# Fitting a helical minibinder to DctP

How do you grip a protein surface where greasy side chains sit close to charged ones? Burying hydrocarbon is favorable, but stripping water from a charge is costly unless a partner compensates. That is the problem posed by this site on DctP, a TRAP transporter substrate-binding protein from Escherichia coli.

Target sequence: MTLTDYDADLGILFGPYLTEDPQKLFAIYASDWFKQKEQKLREKGVHIVMSNYLYGTRQIIAKKPIRTPEDLKGMKIRVPNNVMQIKAIEAMGATPTPMPLGDVYPALTQGMIDGVENPVSVLYGQKLHEQAKYLSMVNYLTNTSLWLGGEAFFSTLTPAQLDIIHQTAYEAGLYSQKITTEQDATMLKTMQEQGVEIIYPDVAPFKEKALKVYQQFPEWTPGLYDTIQQQLK

The starting binder has 77 residues, with an acidic tail followed by helices: GDDDDDDDDEEVELVEMMEFFVDRLLQTAARDGDAEAARSMLRVFIRFVRQERRRLRNPHARRVATRLIRRLRRALR

Modelled complex:
Amino acid sequence: MTLTDYDADLGILFGPYLTEDPQKLFAIYASDWFKQKEQKLREKGVHIVMSNYLYGTRQIIAKKPIRTPEDLKGMKIRVPNNVMQIKAIEAMGATPTPMPLGDVYPALTQGMIDGVENPVSVLYGQKLHEQAKYLSMVNYLTNTSLWLGGEAFFSTLTPAQLDIIHQTAYEAGLYSQKITTEQDATMLKTMQEQGVEIIYPDVAPFKEKALKVYQQFPEWTPGLYDTIQQQLK
Amino acid sequence: GDDDDDDDDEEVELVEMMEFFVDRLLQTAARDGDAEAARSMLRVFIRFVRQERRRLRNPHARRVATRLIRRLRRALR
Repeated sequence: MTLTDYDADLGILFGPYLTEDPQKLFAIYASDWFKQKEQKLREKGVHIVMSNYLYGTRQIIAKKPIRTPEDLKGMKIRVPNNVMQIKAIEAMGATPTPMPLGDVYPALTQGMIDGVENPVSVLYGQKLHEQAKYLSMVNYLTNTSLWLGGEAFFSTLTPAQLDIIHQTAYEAGLYSQKITTEQDATMLKTMQEQGVEIIYPDVAPFKEKALKVYQQFPEWTPGLYDTIQQQLK
Repeated sequence: GDDDDDDDDEEVELVEMMEFFVDRLLQTAARDGDAEAARSMLRVFIRFVRQERRRLRNPHARRVATRLIRRLRRALR
């Protein structure tokens, strides 16, 4: 069971180009809208432990340069098995190829895929820069993550224990936001030193295509995209 | 199920969140004057991470969780 199996509307928070300012996205996690979602999740046995974590902004590393959406045509781009990321990569013009992360390096080496999307720290940590020398900073998805736990476990805790957990989680999330930003610059420099070309494309054409995915979720509450965009103002 | 191996990015995300949490928890435990409250929280979180580790399929994520449990247990000594 994934988060969106419990509440489909929550999938919008993981969509492409949702906002240009990650801090506005974190403000949604503090909103009355999100608090109501948390309450409904607890009623279904799901406890949100951490909700202000920044995993990273997703980029594409590939064997060929990606400067415009036309460059994605015919490229097989590995994605996780996640419907939002599959739809976003497809909308931008590539062929999404879901597979486990552990299979990615050999698949890239053997030419089964042409590229991979993830935050820079993951692309570097998986050593994908050894096999693909073009990193396109498309910024197509600001990846916040929610740490979910079973409500049964958390219902055994005292109010004081719960307060400590939530405060610790909040502080950890704030720190992740600082570390993620600082790590990107260092890892980009290291990749360049190892022969990776860093491409900073005009993202507007990618965004135009990717935003069409917000029309592909009929299970969402009617008007959800507009509601969220109003909160992001 | 049929595509459980395709959830590897989610498990990597999860254990990174756990790692940030444990780092912060240990920093707080080192600063607090109430040693028994800190020990109680370490025991609670060891139990939680062990439960979460049983659900992890990604070998890297499992190694991270194991490392976190060892760090928490060391802090109890």

Each mutant is built from the current lead and compared with it. Every structure, and every gain, loss or draw described here, comes from computation rather than measurement. Swaps are always in the binder, and the residues they contact belong to the target.

## 1. Positions 16, 18, 20 and 45

Glu16 to Tyr, Met18 to Lys, Phe20 to Met and Phe45 to Leu give a mutant predicted to bind far worse. Position 16 loses its hydrogen bond to target Tyr53, position 20 leaves Tyr53 and Ile179, and position 45 leaves Trp147. Lys18 still meets Trp147 but brings a charge to a greasy spot. The blame cannot be apportioned.

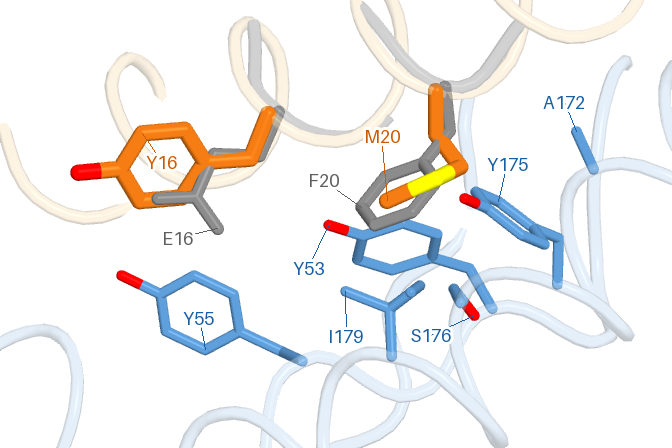
Phe20 to Met and Glu16 to Tyr near target Tyr53, Tyr55 and Tyr175, with old side chains gray, new ones orange and the target blue. The close-ups each come from a single predicted structure, whose polar contacts are dashed; the text goes by what most predictions agree on, which may be fewer bonds.

## 2. Positions 3 and 24

Asp3 to Asn with Arg24 to Glu is predicted to be damaging. Position 3 grazes target Asn81 either way. Glu24 still lies against Thr168 and Glu171, but arginine's salt bridge to Glu171 is gone, as is binder Glu16's hydrogen bond to Tyr53. Like charges facing each other are the likely trouble.

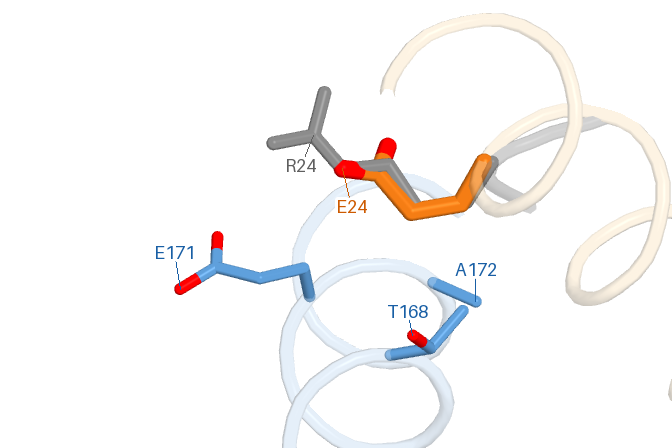
Arg24 to Glu beside target Thr168 and Glu171.

## 3. Positions 10 and 44

With Glu10 to Asp and Val44 to Gly, the binder is predicted to bind much worse. Glu10 only brushed target Asn82, whereas Val44 nestled against Phe153 and Leu157. Glycine gives up most of that packing and tends to destabilize helices, which may outweigh the contacts gained elsewhere.

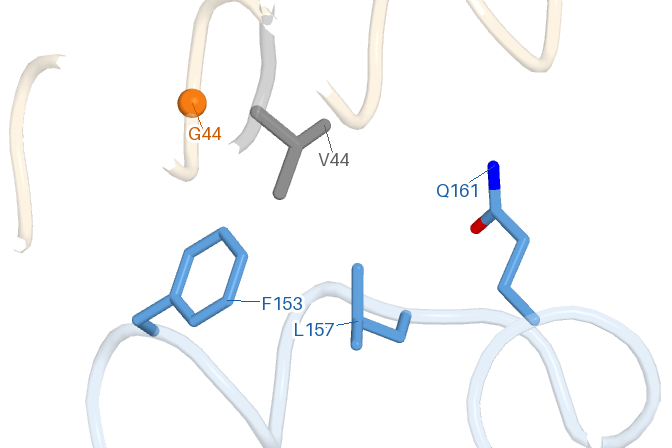
Val44 to Gly near target Phe153 and Leu157.

## 4. Positions 16 and 28

Glu16 to Asp plus Thr28 to Lys is predicted to be advantageous, and this becomes the current lead. The shorter Asp16 drops the hydrogen bond to target Tyr53. Thr28 had no stable partner, but lysine reaches Thr168 and forms a salt bridge with Glu171. That bridge is a tempting explanation, though neither swap is tested alone.

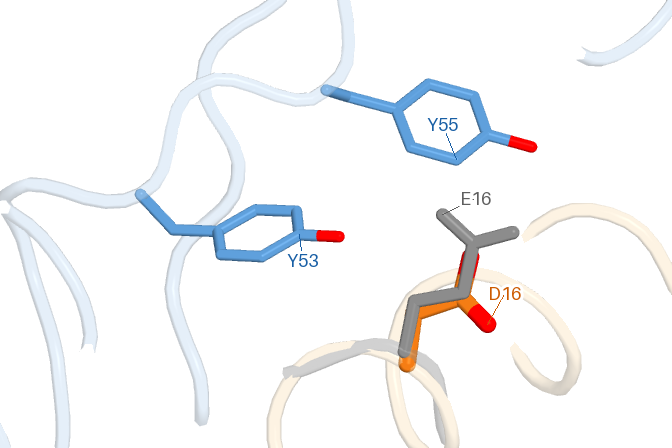
Glu16 to Asp beside target Tyr53 and Tyr55.

## 5. Positions 2, 21, 25 and 41

Asp2 to Glu, Phe21 to Met, Leu25 to Val and Met41 to Val are predicted to be tolerated, leaving the lead unchanged. Met21 keeps phenylalanine's partners, including target Trp147, so a ring seems optional here. Val41 retains only Ile164, while Glu2 and Val25 make glancing contacts. The binder shifts, and its Asp9 loses a salt bridge to target Arg78.

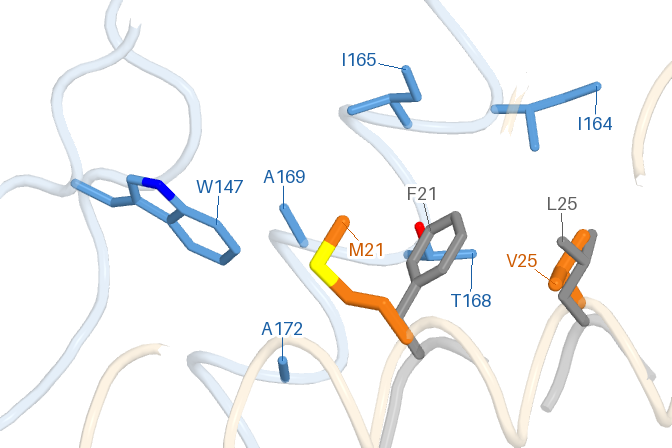
Phe21 to Met and Leu25 to Val near target Trp147, Ile164 and Thr168, with the old binder overlaid on the new pose.

## 6. Positions 20 and 28

Predicted binding holds steady after Phe20 to Leu and Lys28 to Ile. Leucine gives up target Ile179 but still covers Tyr53, Tyr175 and Ser176. Ile28 keeps Thr168 without the Glu171 salt bridge, which suggests that the bridge is dispensable.

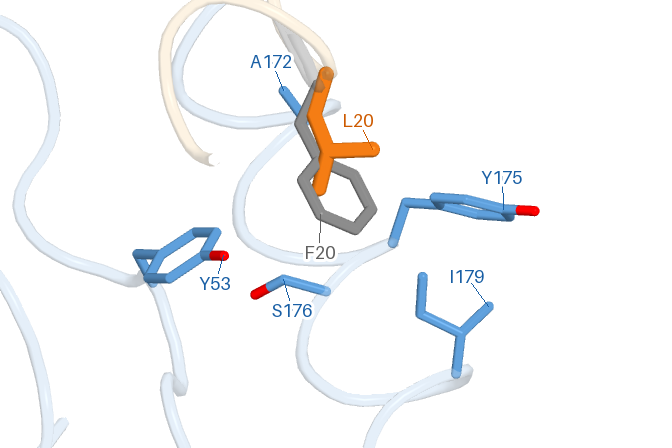
Phe20 to Leu among target Tyr53, Tyr175 and Ile179.

## 7. Positions 10 and 28

Combining Glu10 to Ile with Lys28 to Glu is predicted to be severely damaging. Neither new side chain holds onto the target, and binder Arg24 also loses its bridge to Glu171. Since a neutral residue at 28 was accepted, repulsion from target Glu171 is a plausible cause, although Ile10 may contribute.

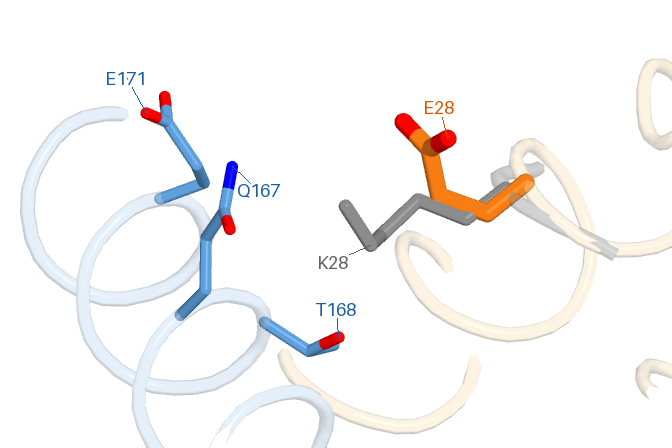
Lys28 to Glu near target Thr168 and Glu171.

## 8. Positions 21, 45, 47 and 48

The mutant carrying Phe21 to Glu, Phe45 to Leu, Arg47 to Pro and Phe48 to Ser is predicted to bind far worse. It cannot be placed reliably on the target, so its contacts are unknown. All three phenylalanines had touched target Trp147, and Arg47 lay against Phe153. Charged or polar groups probably suit this greasy patch poorly, and proline may disrupt the second helix.

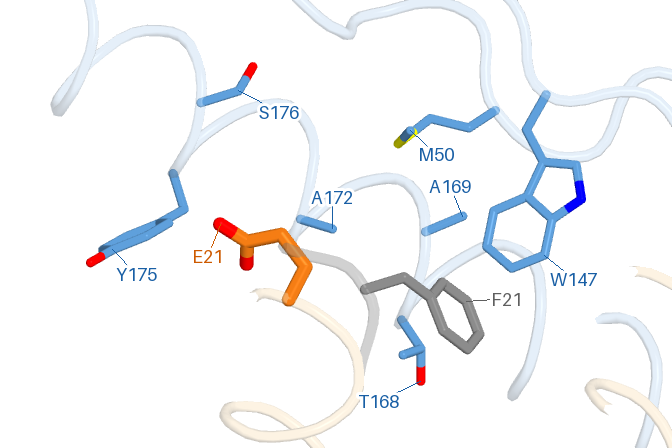
Phe21 to Glu, shown with target Met50, Trp147 and Ala169.

## 9. Positions 4, 20, 21 and 48

Asp4 to Ala, Phe20 to Leu, Phe21 to Val and Phe48 to Leu together are predicted to bind better, and all carry forward into the new lead. Ala4 has no lasting contact. Leu20 trades target Ile179 for Ala172, Val21 trades Ile165 for Met50 and Ala172, and Leu48 keeps Trp147, Phe153 and Phe154. Binder Glu52 gains a hydrogen bond to Trp147. Smaller hydrophobic side chains may let the helices settle more snugly, but the credit belongs to the set.

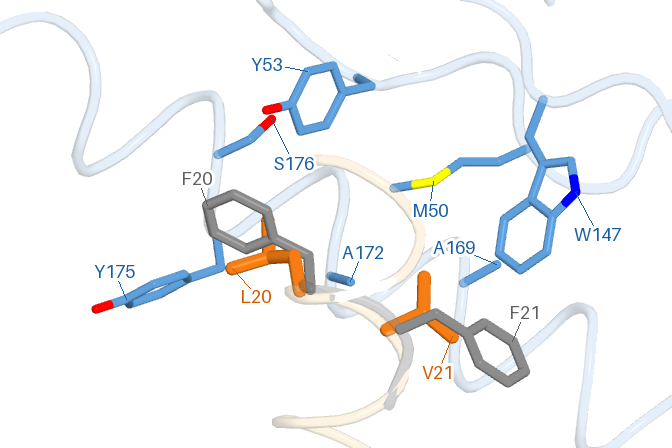
Phe21 to Val and Phe20 to Leu near target Met50, Trp147 and Ala172.

## 10. Positions 20 and 55

Leu20 to Met and Arg55 to Lys are predicted to be neutral. Methionine keeps all of leucine's partners, so it seems an unlikely sole culprit in mutant 1. Lys55 loses arginine's hydrogen bond to the backbone of target Leu148, at no evident cost.

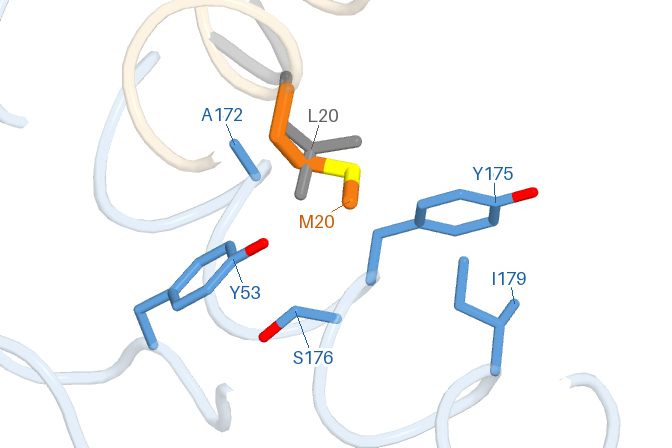
Leu20 to Met among target Tyr53, Ala172 and Tyr175.

## 11. Positions 13, 17, 24 and 55

Glu13 to Ala, Met17 to Val, Arg24 to Tyr and Arg55 to Leu are predicted to be highly damaging. Ala13 cannot hydrogen-bond to target Ser145, and Leu55 loses hold of Leu148. Valine lacks methionine's reach, keeping Tyr53 and Trp147 but missing Met50, Ser145 and Leu146. Tyr24 replaces the Glu171 salt bridge with a hydrogen bond. Several losses probably add up.

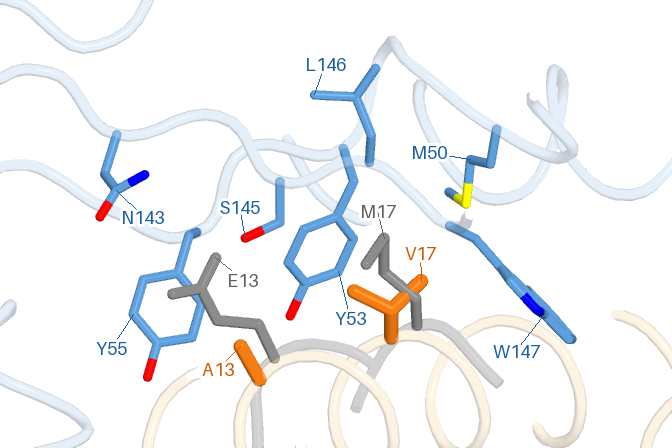
Met17 to Val and Glu13 to Ala near target Met50, Ser145 and Trp147.

## 12. Positions 10 and 45

Glu10 to Asp with Phe45 to Val is predicted to bind about as well as the current lead. Asp10 gives up a faint contact with target Thr2, and Val45 no longer reaches Ile165. That Asp10 is accepted here points toward Gly44 as the problem in mutant 3, though the background differs.

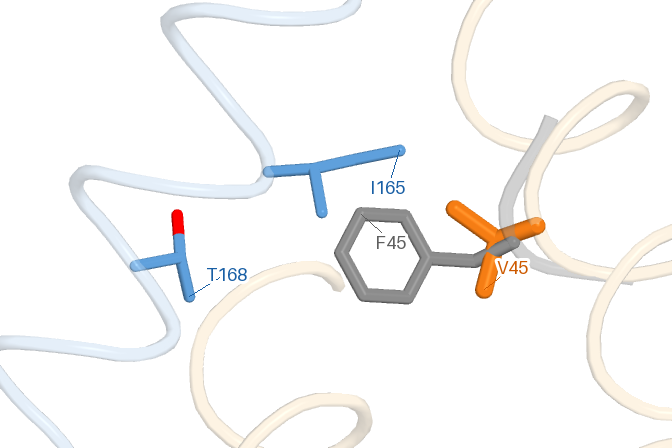
Phe45 to Val near target Ile165 and Thr168.

## 13. Positions 16 and 20

Asp16 to Gly and Leu20 to Ile make little difference to predicted binding. Asp16 only skimmed target Tyr53 and Tyr55, so glycine has little contact to lose. Isoleucine meets the same residues as leucine, suggesting that greasiness matters more than exact shape at 20.

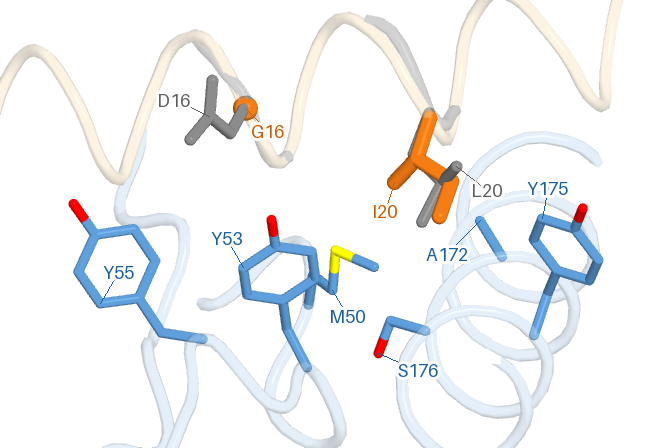
Leu20 to Ile and Asp16 to Gly near target Tyr53, Tyr55 and Tyr175.

## 14. Positions 1 and 28

Gly1 to Arg and Lys28 to Arg are predicted to be tolerated. Arg1 finds no regular partner. Arg28 preserves the positive charge and the bridge to target Glu171, and adds contact with Thr168 without apparent benefit.

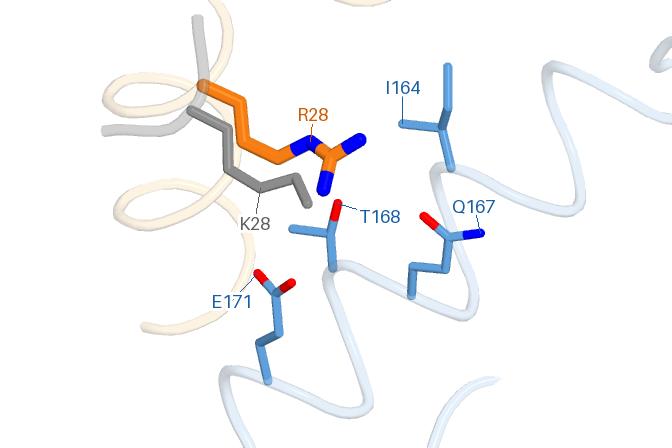
Lys28 to Arg beside target Thr168 and Glu171.

## 15. Positions 1 and 3

Gly1 to Leu plus Asp3 to Tyr leaves predicted binding roughly level. Both positions had been free of the target. Now Leu1 rests against target Tyr6 and Leu148, and Tyr3 brushes Leu148. Pinning down a flexible tail may cost as much as these contacts return.

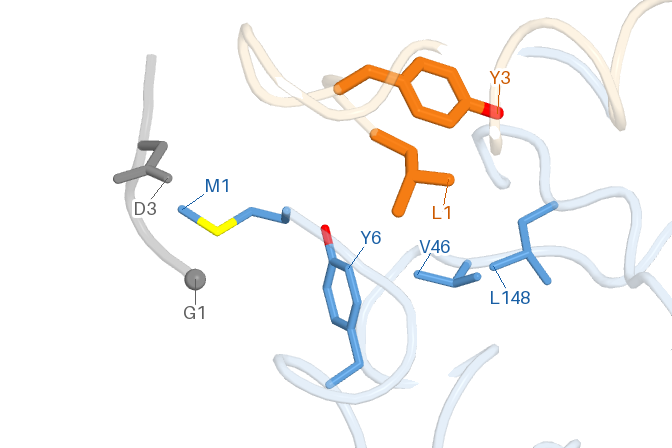
Gly1 to Leu and Asp3 to Tyr near target Tyr6 and Leu148, with the old binder overlaid on the new pose.

## 16. Positions 8 and 17

After Asp8 to Pro and Met17 to Pro, the mutant is predicted to bind much worse. Position 8, at the start of the first helix, had only light contacts around target Leu101. Position 17 keeps Tyr53 but loses Met50, Ser145, Leu146 and Trp147. A mid-helix proline also breaks backbone hydrogen bonding, making Pro17 the stronger suspect.

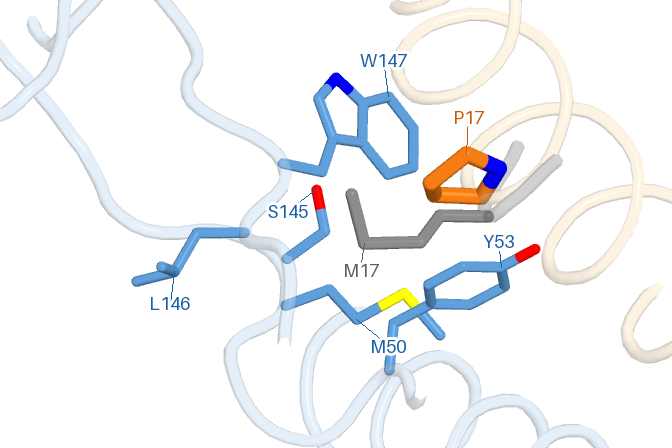
Met17 to Pro near target Met50, Tyr53 and Trp147.

## 17. Positions 7 and 28

Asp7 to Asn and Lys28 to Ile are predicted to have little effect. Position 7 stays in loose contact around target Pro80 and Asn81. Ile28 again forfeits the Glu171 salt bridge with no clear penalty.

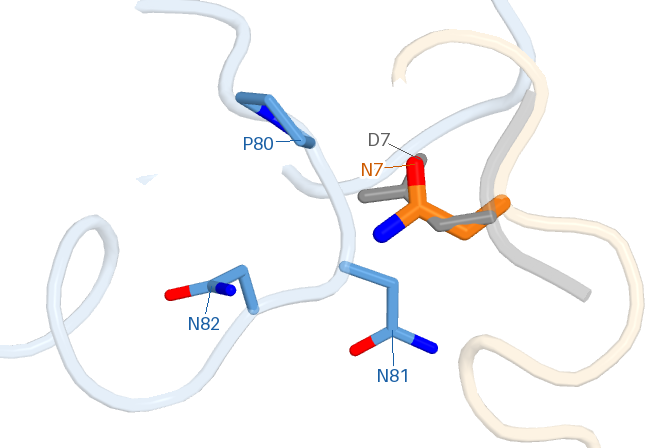
Asp7 to Asn beside target Pro80, Asn81 and Asn82.

## What DctP wants from a binder

The best design is mutant 9, which is predicted to bind far better than the start and has a confidently modelled interface. It carries Asp4 to Ala, Glu16 to Asp, Phe20 to Leu, Phe21 to Val, Thr28 to Lys and Phe48 to Leu.

Final sequence: GDDADDDDDEEVELVDMMELVVDRLLQKAARDGDAEAARSMLRVFIRLVRQERRRLRNPHARRVATRLIRRLRRALR

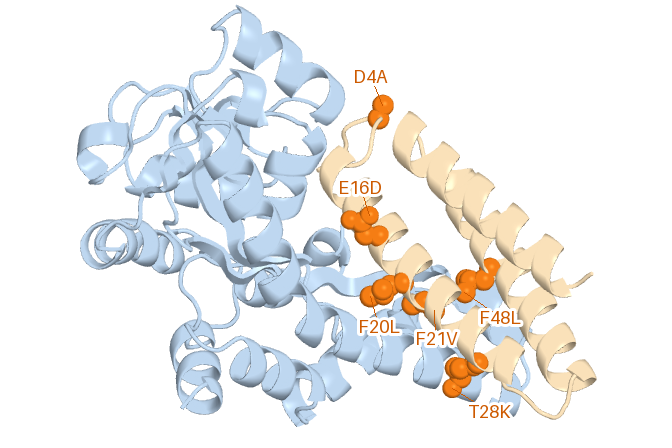
The final complex, with the target pale blue, the binder pale orange and side chains that differ from the start as orange spheres.

The predictions favor a hydrophobic core around target Trp147, with a long methionine at binder position 17 and modest aliphatic side chains at 21 and 48. Position 20 accepts leucine, isoleucine or methionine against target Tyr53 and Tyr175, while 44 seems to need a greasy side chain near Leu157.

Around that core, they favor keeping binder Arg24 paired with target Glu171, and a positive or neutral residue at 28. Binder Glu13 and Glu52 supply hydrogen bonds to target Ser145 and Trp147, though neither is tested alone. The tail and positions 16 and 45 appear more forgiving.

The features to avoid, all inferred from combined swaps, are acids facing target Glu171, charged or polar replacements in the core, glycine at 44 and prolines in mid-helix.